# Reading a Strand-and-Loop Surface: A Nanobody Against a T9SS Sorting Domain

## The target and its site

The target is a type A sorting domain-containing protein of the type IX secretion system (T9SS), from an Aerophobetes bacterium; the chain shown may be one domain of it. Domains of this kind typically mark proteins for export through that system.

Target sequence: MRADLKVGLPAVAPALESLIVYPNPFKAAAGHSYITFEALTKEVTIRIFTLSGELVRKVELPFQYSWNWDLKNEQGEDVARGIYLYLVTNEAGEMRRGKIAVL

The binder is a nanobody, a single antibody domain that meets its target mainly through loops called CDRs. Residues are counted sequentially along each chain as shown, not by an antibody numbering scheme.

Starting nanobody: QVQLVESGGGVVQTGDSLMLSCTVSGHISNIDALGWFRQTPRKQREFVAAIERSTDSTIYGNSVKGRFTVSRDNAKNMVYLRMNSLKPEDTAVYFCAVSYWSGEYLRTPDMYQYWGQGTQVTVSS

Predicted starting complex, target first:
Amino acid sequence: MRADLKVGLPAVAPALESLIVYPNPFKAAAGHSYITFEALTKEVTIRIFTLSGELVRKVELPFQYSWNWDLKNEQGEDVARGIYLYLVTNEAGEMRRGKIAVL
Amino acid sequence: QVQLVESGGGVVQTGDSLMLSCTVSGHISNIDALGWFRQTPRKQREFVAAIERSTDSTIYGNSVKGRFTVSRDNAKNMVYLRMNSLKPEDTAVYFCAVSYWSGEYLRTPDMYQYWGQGTQVTVSS
Repeated sequence: MRADLKVGLPAVAPALESLIVYPNPFKAAAGHSYITFEALTKEVTIRIFTLSGELVRKVELPFQYSWNWDLKNEQGEDVARGIYLYLVTNEAGEMRRGKIAVL
Repeated sequence: QVQLVESGGGVVQTGDSLMLSCTVSGHISNIDALGWFRQTPRKQREFVAAIERSTDSTIYGNSVKGRFTVSRDNAKNMVYLRMNSLKPEDTAVYFCAVSYWSGEYLRTPDMYQYWGQGTQVTVSS
């Protein structure tokens, strides 16, 4: 894809291997407002869970390079401080997972 | 995208054995585990059993431990549930599912990303 840098550059990443999730830890006291999931491919689903495995937030992103998590659950409530799991998958069968600390 | 199809359900008598099968297809290379759940009307899905793809390590729900066995066939991308000593309380719709997670997370339905349509098992007195 190097030859495409001027014209025809994809609006999304070609693969999830470049996924970055930041800031981690998230620190409200440091002025952080959201956690960014960046370098997404097309047709991504992002799931966020509590450490016990309960779903906190699910979003489906058909064509978007990044997504900002505002630290709210499915009910629009602020999440508690703690460790959260994330799972990022796409329709091509790629997957990335990790942990986020919310302070 | 992953597709799951359960088979082998039916009507049996108390004390009988039955084996359920689940065929898994699609983009499965990153799947870490396969599991079985069951559901009766008006209840949440109950964890039955799970098996990890890389280790063949198994986990069982308390109500079925010692009676049910989960296994898999790597070459055929299939998972099985052998149910021995069936009781009327085992009557339910049985679902297979797949997860990108492992260990104790496999007891939690939210940690499974793809589900089959289910197969009915009915155990008569």

All structures here are computed, and so is every verdict on binding, which comes from a predicted interface score and not from an experiment.

The site combines strands and loops of the target. Its strand residues include the greasy F49, L85, L87 and M95 and the positively charged R47 and R97. Beside them lie a loop containing L51, S52, G53 and L55, and a turn around E91, A92 and G93.

In the starting model, CDR1 of the binder covers the turn, and its D32 forms a salt bridge with the target's R97. CDR3 lies over the strands and the first loop, led by Y100, W101, Y105, D110, M111 and Q113. This design is the first current lead.

## Trial 1: Y100K and T108R

Two CDR3 substitutions are made together. The binder's Y100 packs against the target's L87, T89 and M95, and its backbone hydrogen-bonds to R97. T108 makes only slight contact with the target's S52 and G53. The pair is a far poorer predicted binder, so the current lead stays. Neither new side chain is placed reliably. Lysine lacks the aromatic ring that covered greasy residues, a likely cost, but the two effects cannot be separated.

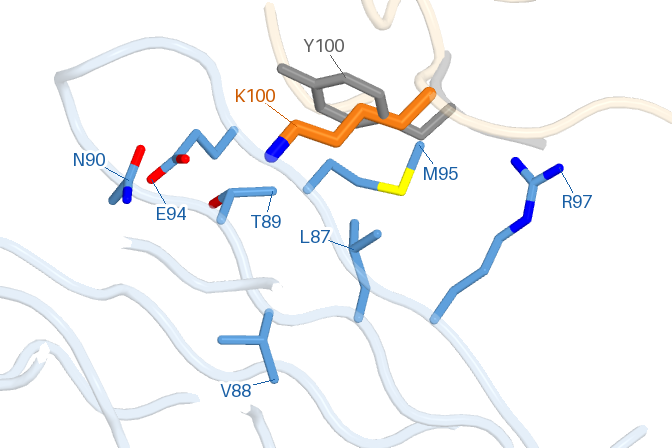
Y100K laid onto the earlier design's pose, with the old side chain gray, the new one orange and target residues including L87, T89, M95 and R97 blue. The close-ups each come from a single predicted structure, whose polar contacts are dashed; the discussion ignores those that don't recur across predictions.

## Trial 2: Y100R

Here position 100 changes alone, from the tyrosine that packs on the target's L87, T89 and M95 to arginine. Predicted affinity is much lower, and the lead is kept. The model gives no dependable position for R100. A charged, non-aromatic chain is probably a poor replacement for a ring over this largely greasy patch.

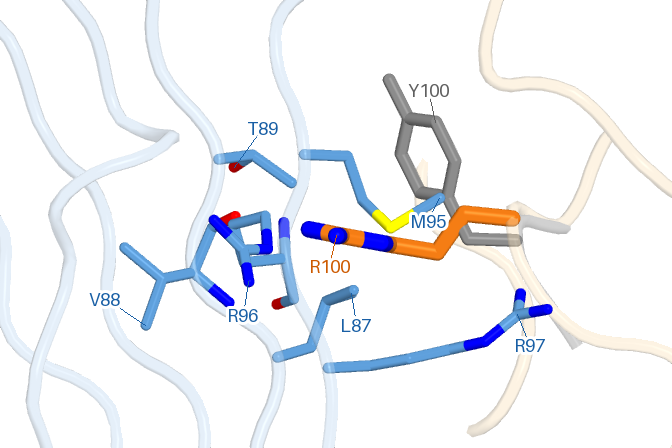
Y100R laid onto the earlier design's pose, near target residues L87, T89, M95 and R97.

## Trial 3: Y105M

The binder's Y105 reaches the target's first loop. Its side chain hydrogen-bonds to the backbone of L51 and packs on L51, S52, G53 and L85. With methionine there, computed binding goes down, and the lead is unchanged. M105 has no trustworthy placement. Methionine is greasy enough to pack but cannot replace the hydroxyl's hydrogen bond, which may explain the loss.

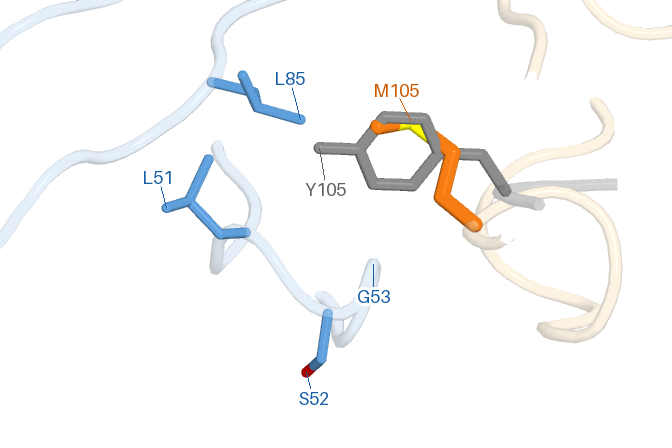
Y105M beside target residues L51, S52, G53 and L85.

## Trial 4: N30D and W101F

This trial joins a CDR1 substitution to one in CDR3. N30 hydrogen-bonds through its side chain to the backbone of the target's G93 and packs on M95. W101 packs on the target's F49, L85 and R97. The double variant is inferior by the score and is not carried forward. Its contacts at both positions are unresolved. Phenylalanine offers a smaller aromatic surface than tryptophan, but nothing here shows which substitution is responsible.

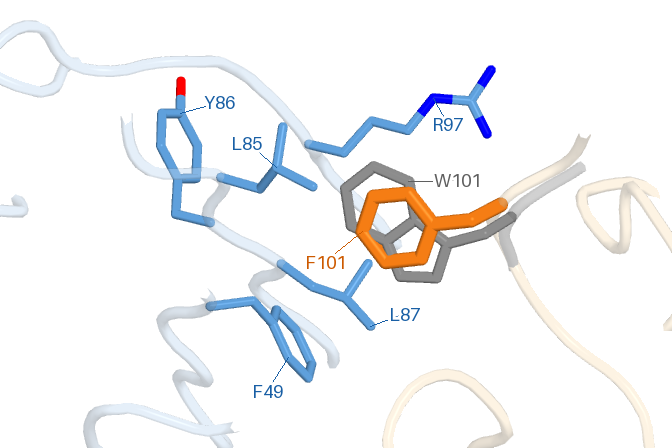
W101F among target residues F49, L85, L87 and R97.

## Trial 5: D32E and D110L

D32 holds the salt bridge to the target's R97. D110, at the far end of CDR3, hydrogen-bonds through its side chain to the backbone of L55 and packs on that residue. Changing both is predicted to destabilize the complex strongly, and the lead remains. Neither replacement can be placed with confidence. Glutamate keeps the negative charge while leucine discards one, yet the pairing leaves the blame open.

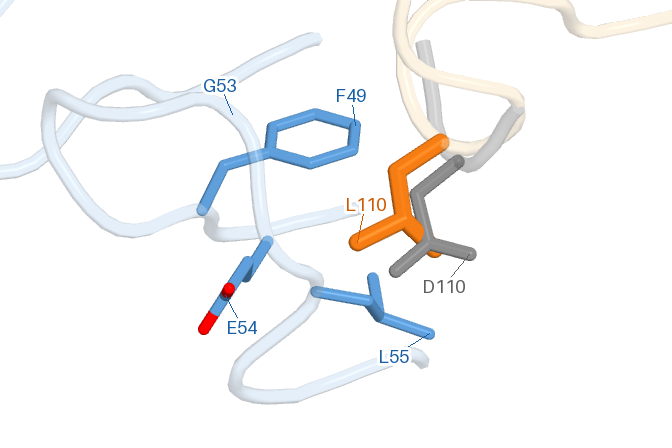
D110L laid onto the earlier design's pose, near target residues F49, G53, E54 and L55.

## Trial 6: W101Y and M111F

Two neighbors on the target's F49 change together: W101, which also packs on L85 and R97, and M111, which also packs on G53. The result is a far poorer predicted binder, and the lead holds. The modelled contacts of Y101 and F111 are too uncertain to interpret. Both substitutions alter side-chain size, so either could disturb the fit, or both.

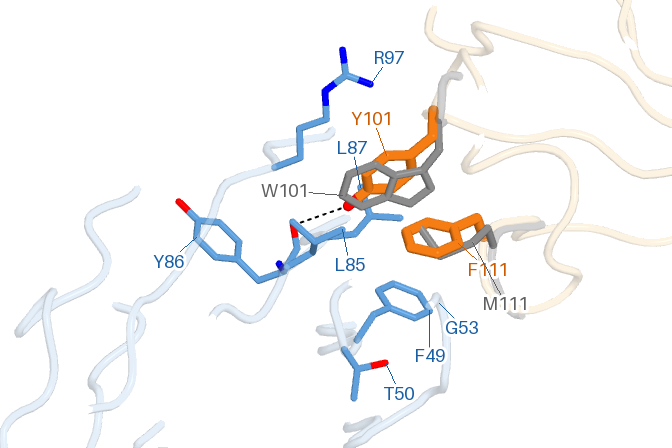
W101Y and M111F around target residues F49, G53, L85 and R97.

## Trial 7: D32E and D110R

D32E returns, now with arginine at 110, where aspartate bonds to the backbone of the target's L55 and packs on it. Predicted affinity is far lower, so the lead does not change. No reliable contacts emerge for E32 or R110. Arginine reverses the charge at 110, a plausible problem, though D32E may contribute.

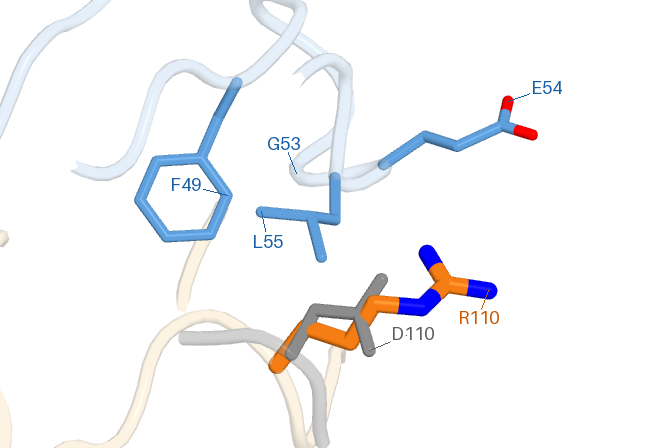
D110R near target residues F49, G53, E54 and L55.

## Trial 8: Y100L

Position 100 now receives a greasy side chain without a ring, in place of the tyrosine that packs on the target's L87, T89 and M95. By the score this variant is greatly inferior, and the lead stays. L100 is not confidently positioned. Since leucine is nonpolar, greasiness alone seems insufficient; the larger aromatic surface probably matters.

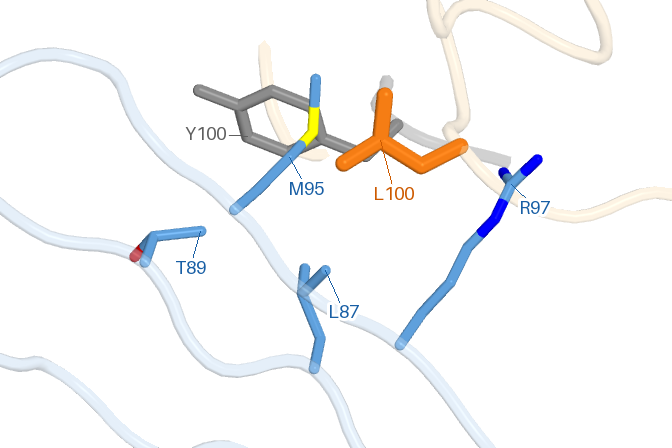
Y100L beside target residues L87, T89, M95 and R97.

## Trial 9: T108Y

The binder's T108 sits at the edge of the interface, with slight contact to the target's S52 and G53. Tyrosine adds a large ring there. Computed binding goes down sharply, and the substitution is dropped. The modelled position of Y108 is unreliable. Its added bulk may be hard to fit beside the loop.

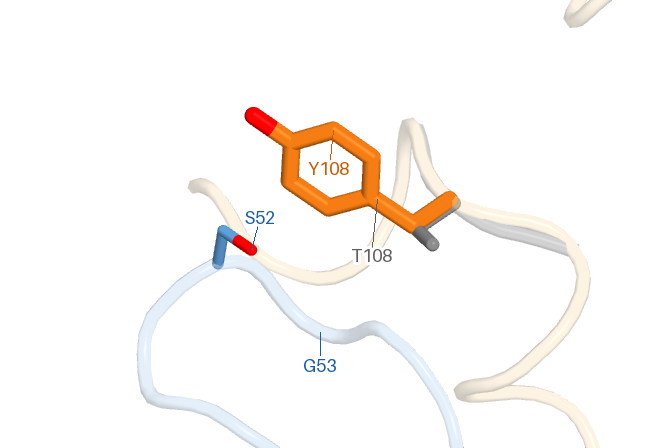
T108Y beside target residues S52 and G53.

## Trial 10: Q113V

Q113, late in CDR3, packs on the target's R47 and L87 but has no listed hydrogen bond to the target. Valine is shorter and nonpolar. The variant is a better predicted binder and becomes the current lead. V113 packs on R47, while the contact with L87 is no longer seen. A likely benefit is that valine brings no polar group needing a partner.

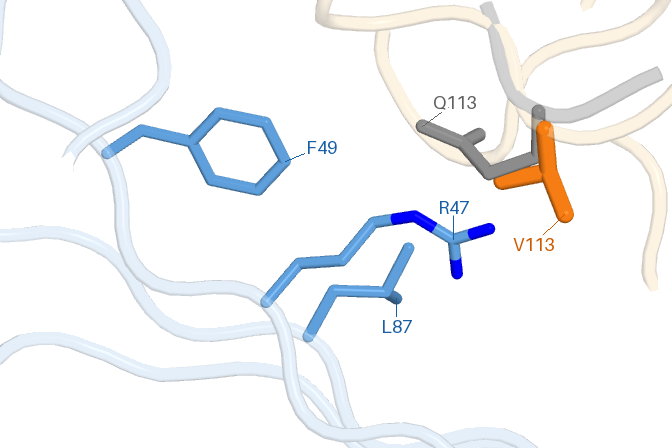
Q113V beside target residues R47, F49 and L87.

## Trial 11: D110L

On the new lead, D110L is tried by itself. The aspartate bonds to the backbone of the target's L55 and packs on it. This single substitution is predicted to destabilize the complex strongly, and the lead is kept. L110 lacks a dependable placement. Leucine's side chain cannot form hydrogen bonds, which may be part of the cost.

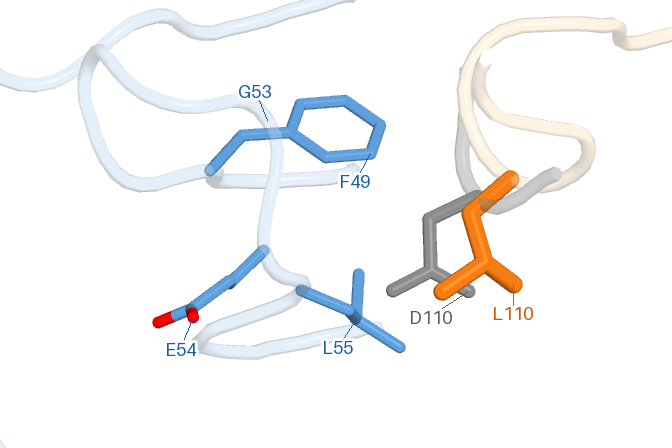
D110L near target residues F49, G53, E54 and L55.

## Trial 12: Y105D

Y105 still bonds to the backbone of the target's L51 and packs on L51, S52, G53 and L85. Aspartate replaces it. Predicted affinity is far lower, and the lead stands. The model leaves D105's contacts unsettled. Aspartate is polar but small and charged, so it probably cannot restore tyrosine's broad packing.

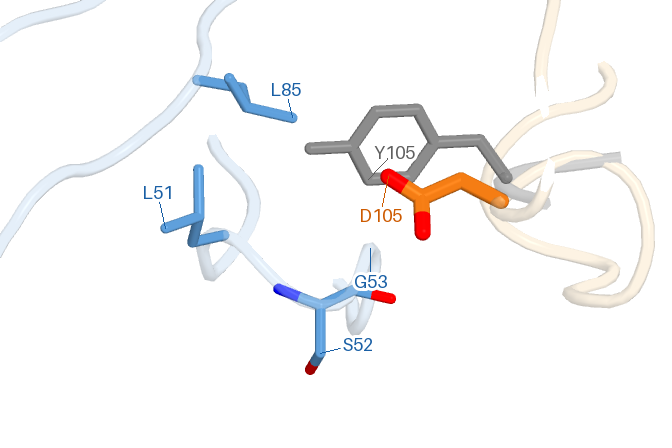
Y105D laid onto the earlier design's pose, near target residues L51, S52, G53 and L85.

## Trial 13: D110Y

Position 110 now goes from aspartate, bonded to the backbone of the target's L55 and packed on it, to tyrosine. The score is essentially unchanged, so the variant is not adopted. Y110 packs on the target's F49 and L55, without the earlier hydrogen bond. Wider aromatic packing may offset that loss.

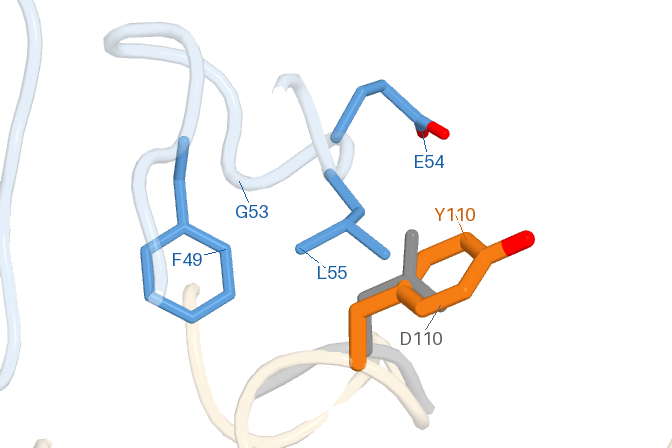
D110Y near target residues F49, G53, E54 and L55.

## Trial 14: M111V

M111 packs on the target's F49 and G53, and valine shortens it. The variant is a much poorer predicted binder, leaving the lead in place. V111 has no clear modelled position. The smaller side chain probably fills less of the space beside F49.

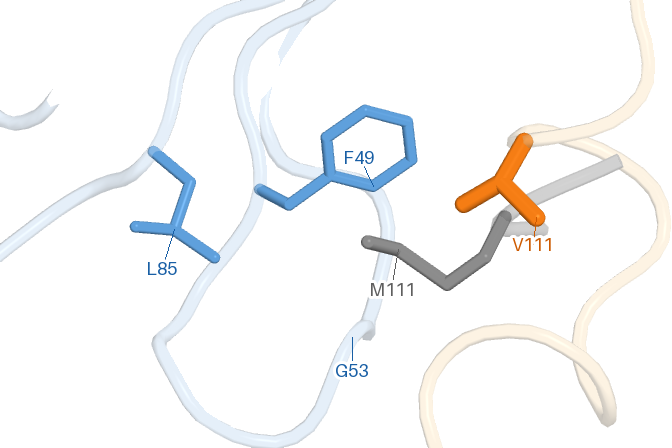
M111V beside target residues F49, G53 and L85.

## Trial 15: N30D

N30D is now tested without a partner. In the current lead, N30 hydrogen-bonds through its side chain to the backbone of the target's G93. The aspartate variant is superior by the score and is carried forward. D30 packs on the target's M95, and the bond to G93 is absent. Exchanging one contact for another does not explain the gain.

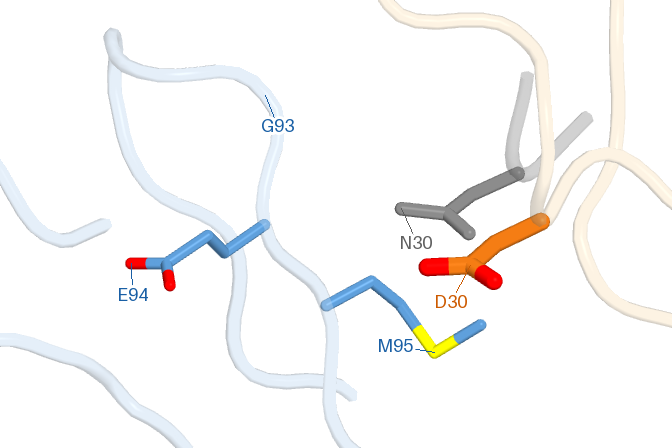
N30D beside target residues G93, E94 and M95.

## Trial 16: H27F and W101Y

Another pair spans both loops. H27 bonds through its side chain to the backbone of the target's G93 and packs on it; W101 packs on L85 and R97. Together the substitutions are predicted to stabilize the complex, and they define the new lead. F27 still packs on G93, and Y101 keeps L85 and R97. Yet the binder's Q1 loses its hydrogen bonds with E91, and D30 its packing on M95. The contacts therefore do not account for the improvement, nor show which substitution brings it.

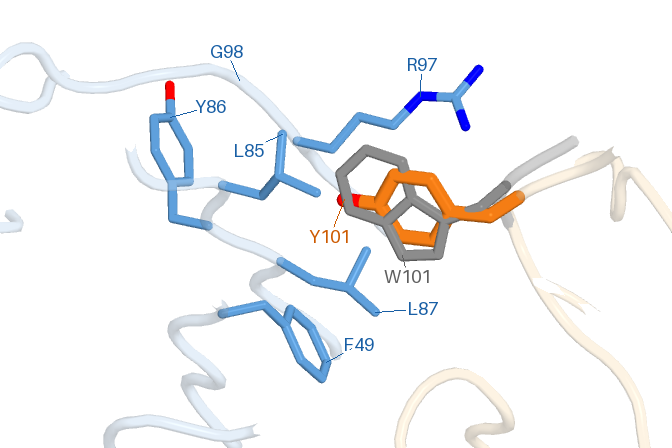
W101Y among target residues F49, L85, L87 and R97.

## Trial 17: T108R

T108, barely in contact with the target's G53, becomes arginine. Computed binding goes down greatly, and the lead survives. Nevertheless, R108 is modelled with a salt bridge to the target's E54 and a side-chain hydrogen bond to the backbone of G53. D30 also regains M95, and D110 its bond to L55. These contacts look favorable, so they leave the result unexplained.

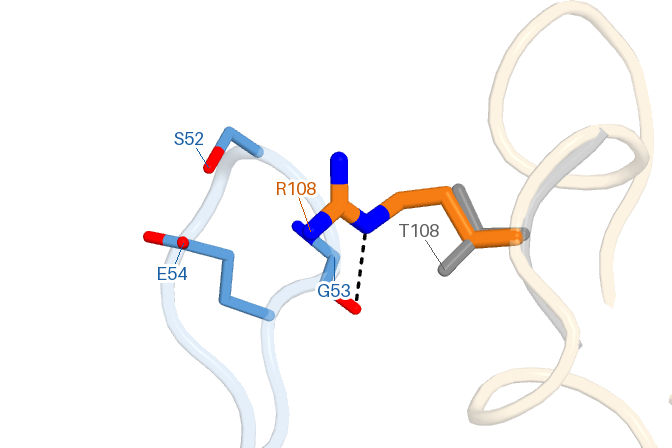
T108R near target residues S52, G53 and E54.

## Trial 18: V113Q

This substitution restores glutamine where valine packs on the target's R47 and T89. The variant is a far poorer predicted binder and is set aside. Q113 is not placed reliably. As before, a polar side chain without a clear partner is a plausible liability.

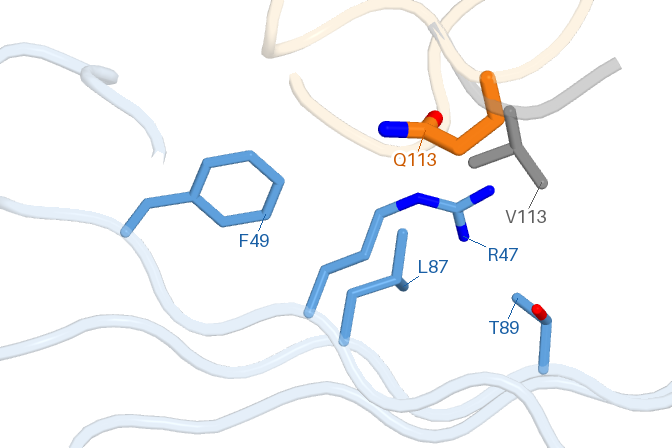
V113Q beside target residues R47, F49, L87 and T89.

## Trial 19: D32E

D32E is finally examined alone, at the salt bridge with the target's R97. It is a poorer predicted binder, so the lead is retained. E32 keeps the salt bridge and D30 regains M95, but the binder's Y114 loses its side-chain hydrogen bond to the backbone of N90. Glutamate's extra length may suit the surrounding fit less well.

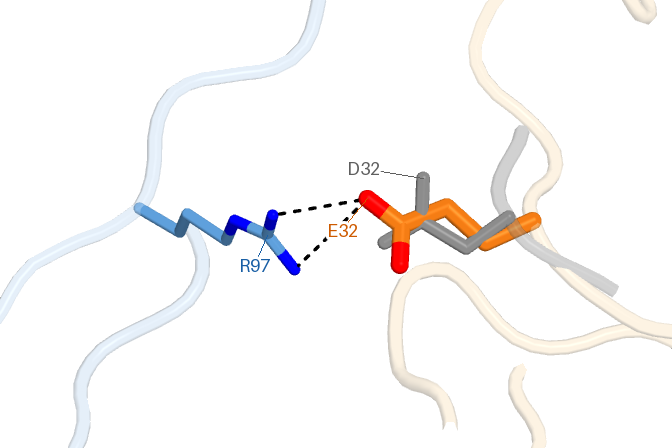
D32E beside target residue R97.

## The best design

The overall best is the lead set in trial 16, which carries H27F, N30D, W101Y and Q113V. It is a far better predicted binder than the starting nanobody, although its modelled interface earns only moderate confidence.

Final nanobody: QVQLVESGGGVVQTGDSLMLSCTVSGFISDIDALGWFRQTPRKQREFVAAIERSTDSTIYGNSVKGRFTVSRDNAKNMVYLRMNSLKPEDTAVYFCAVSYYSGEYLRTPDMYVYWGQGTQVTVSS

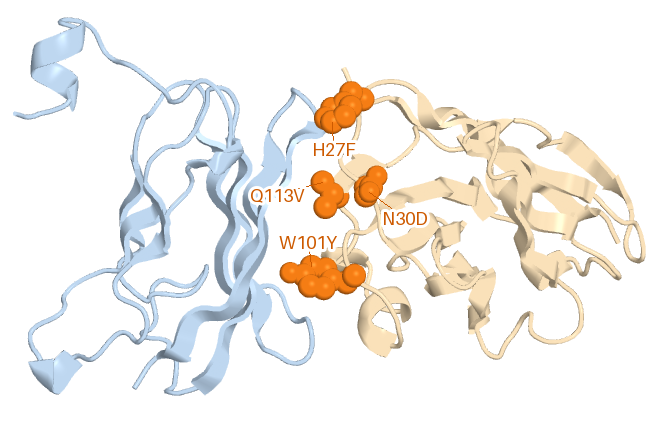
The whole final complex, with the target pale blue, the binder pale orange and the side chains that differ from the start shown as orange spheres.

## What this target wants from a binder

The predictions favor an aromatic anchor at binder position 100, over the target's L87, T89 and M95: lysine, arginine and leucine all fare far worse, though lysine was tried only alongside T108R. They also favor tyrosine at 105, which combines packing with a hydrogen bond to the target's first loop. Methionine and aspartate each supply only part of that chemistry.

At 32, a negative charge suits the target's R97, with aspartate preferred to glutamate. At 113, valine is favored over glutamine in both directions of exchange. Methionine at 111 is preferred to valine; phenylalanine there was seen only in a losing pair.

Some lessons are less settled. Aspartate at 30 helps alone on a later lead, but its earlier pairing with W101F does poorly. Tyrosine at 101 appears in one losing pair and one winning pair, so its own effect, like that of phenylalanine at 27, is unknown. At 110, aspartate and tyrosine score alike, while leucine is best avoided; arginine was never isolated.

Finally, the predictions advise against enlarging T108. Both tyrosine and arginine fail there, the latter despite an apparently good salt bridge. An added contact is not, by itself, evidence of a better binder.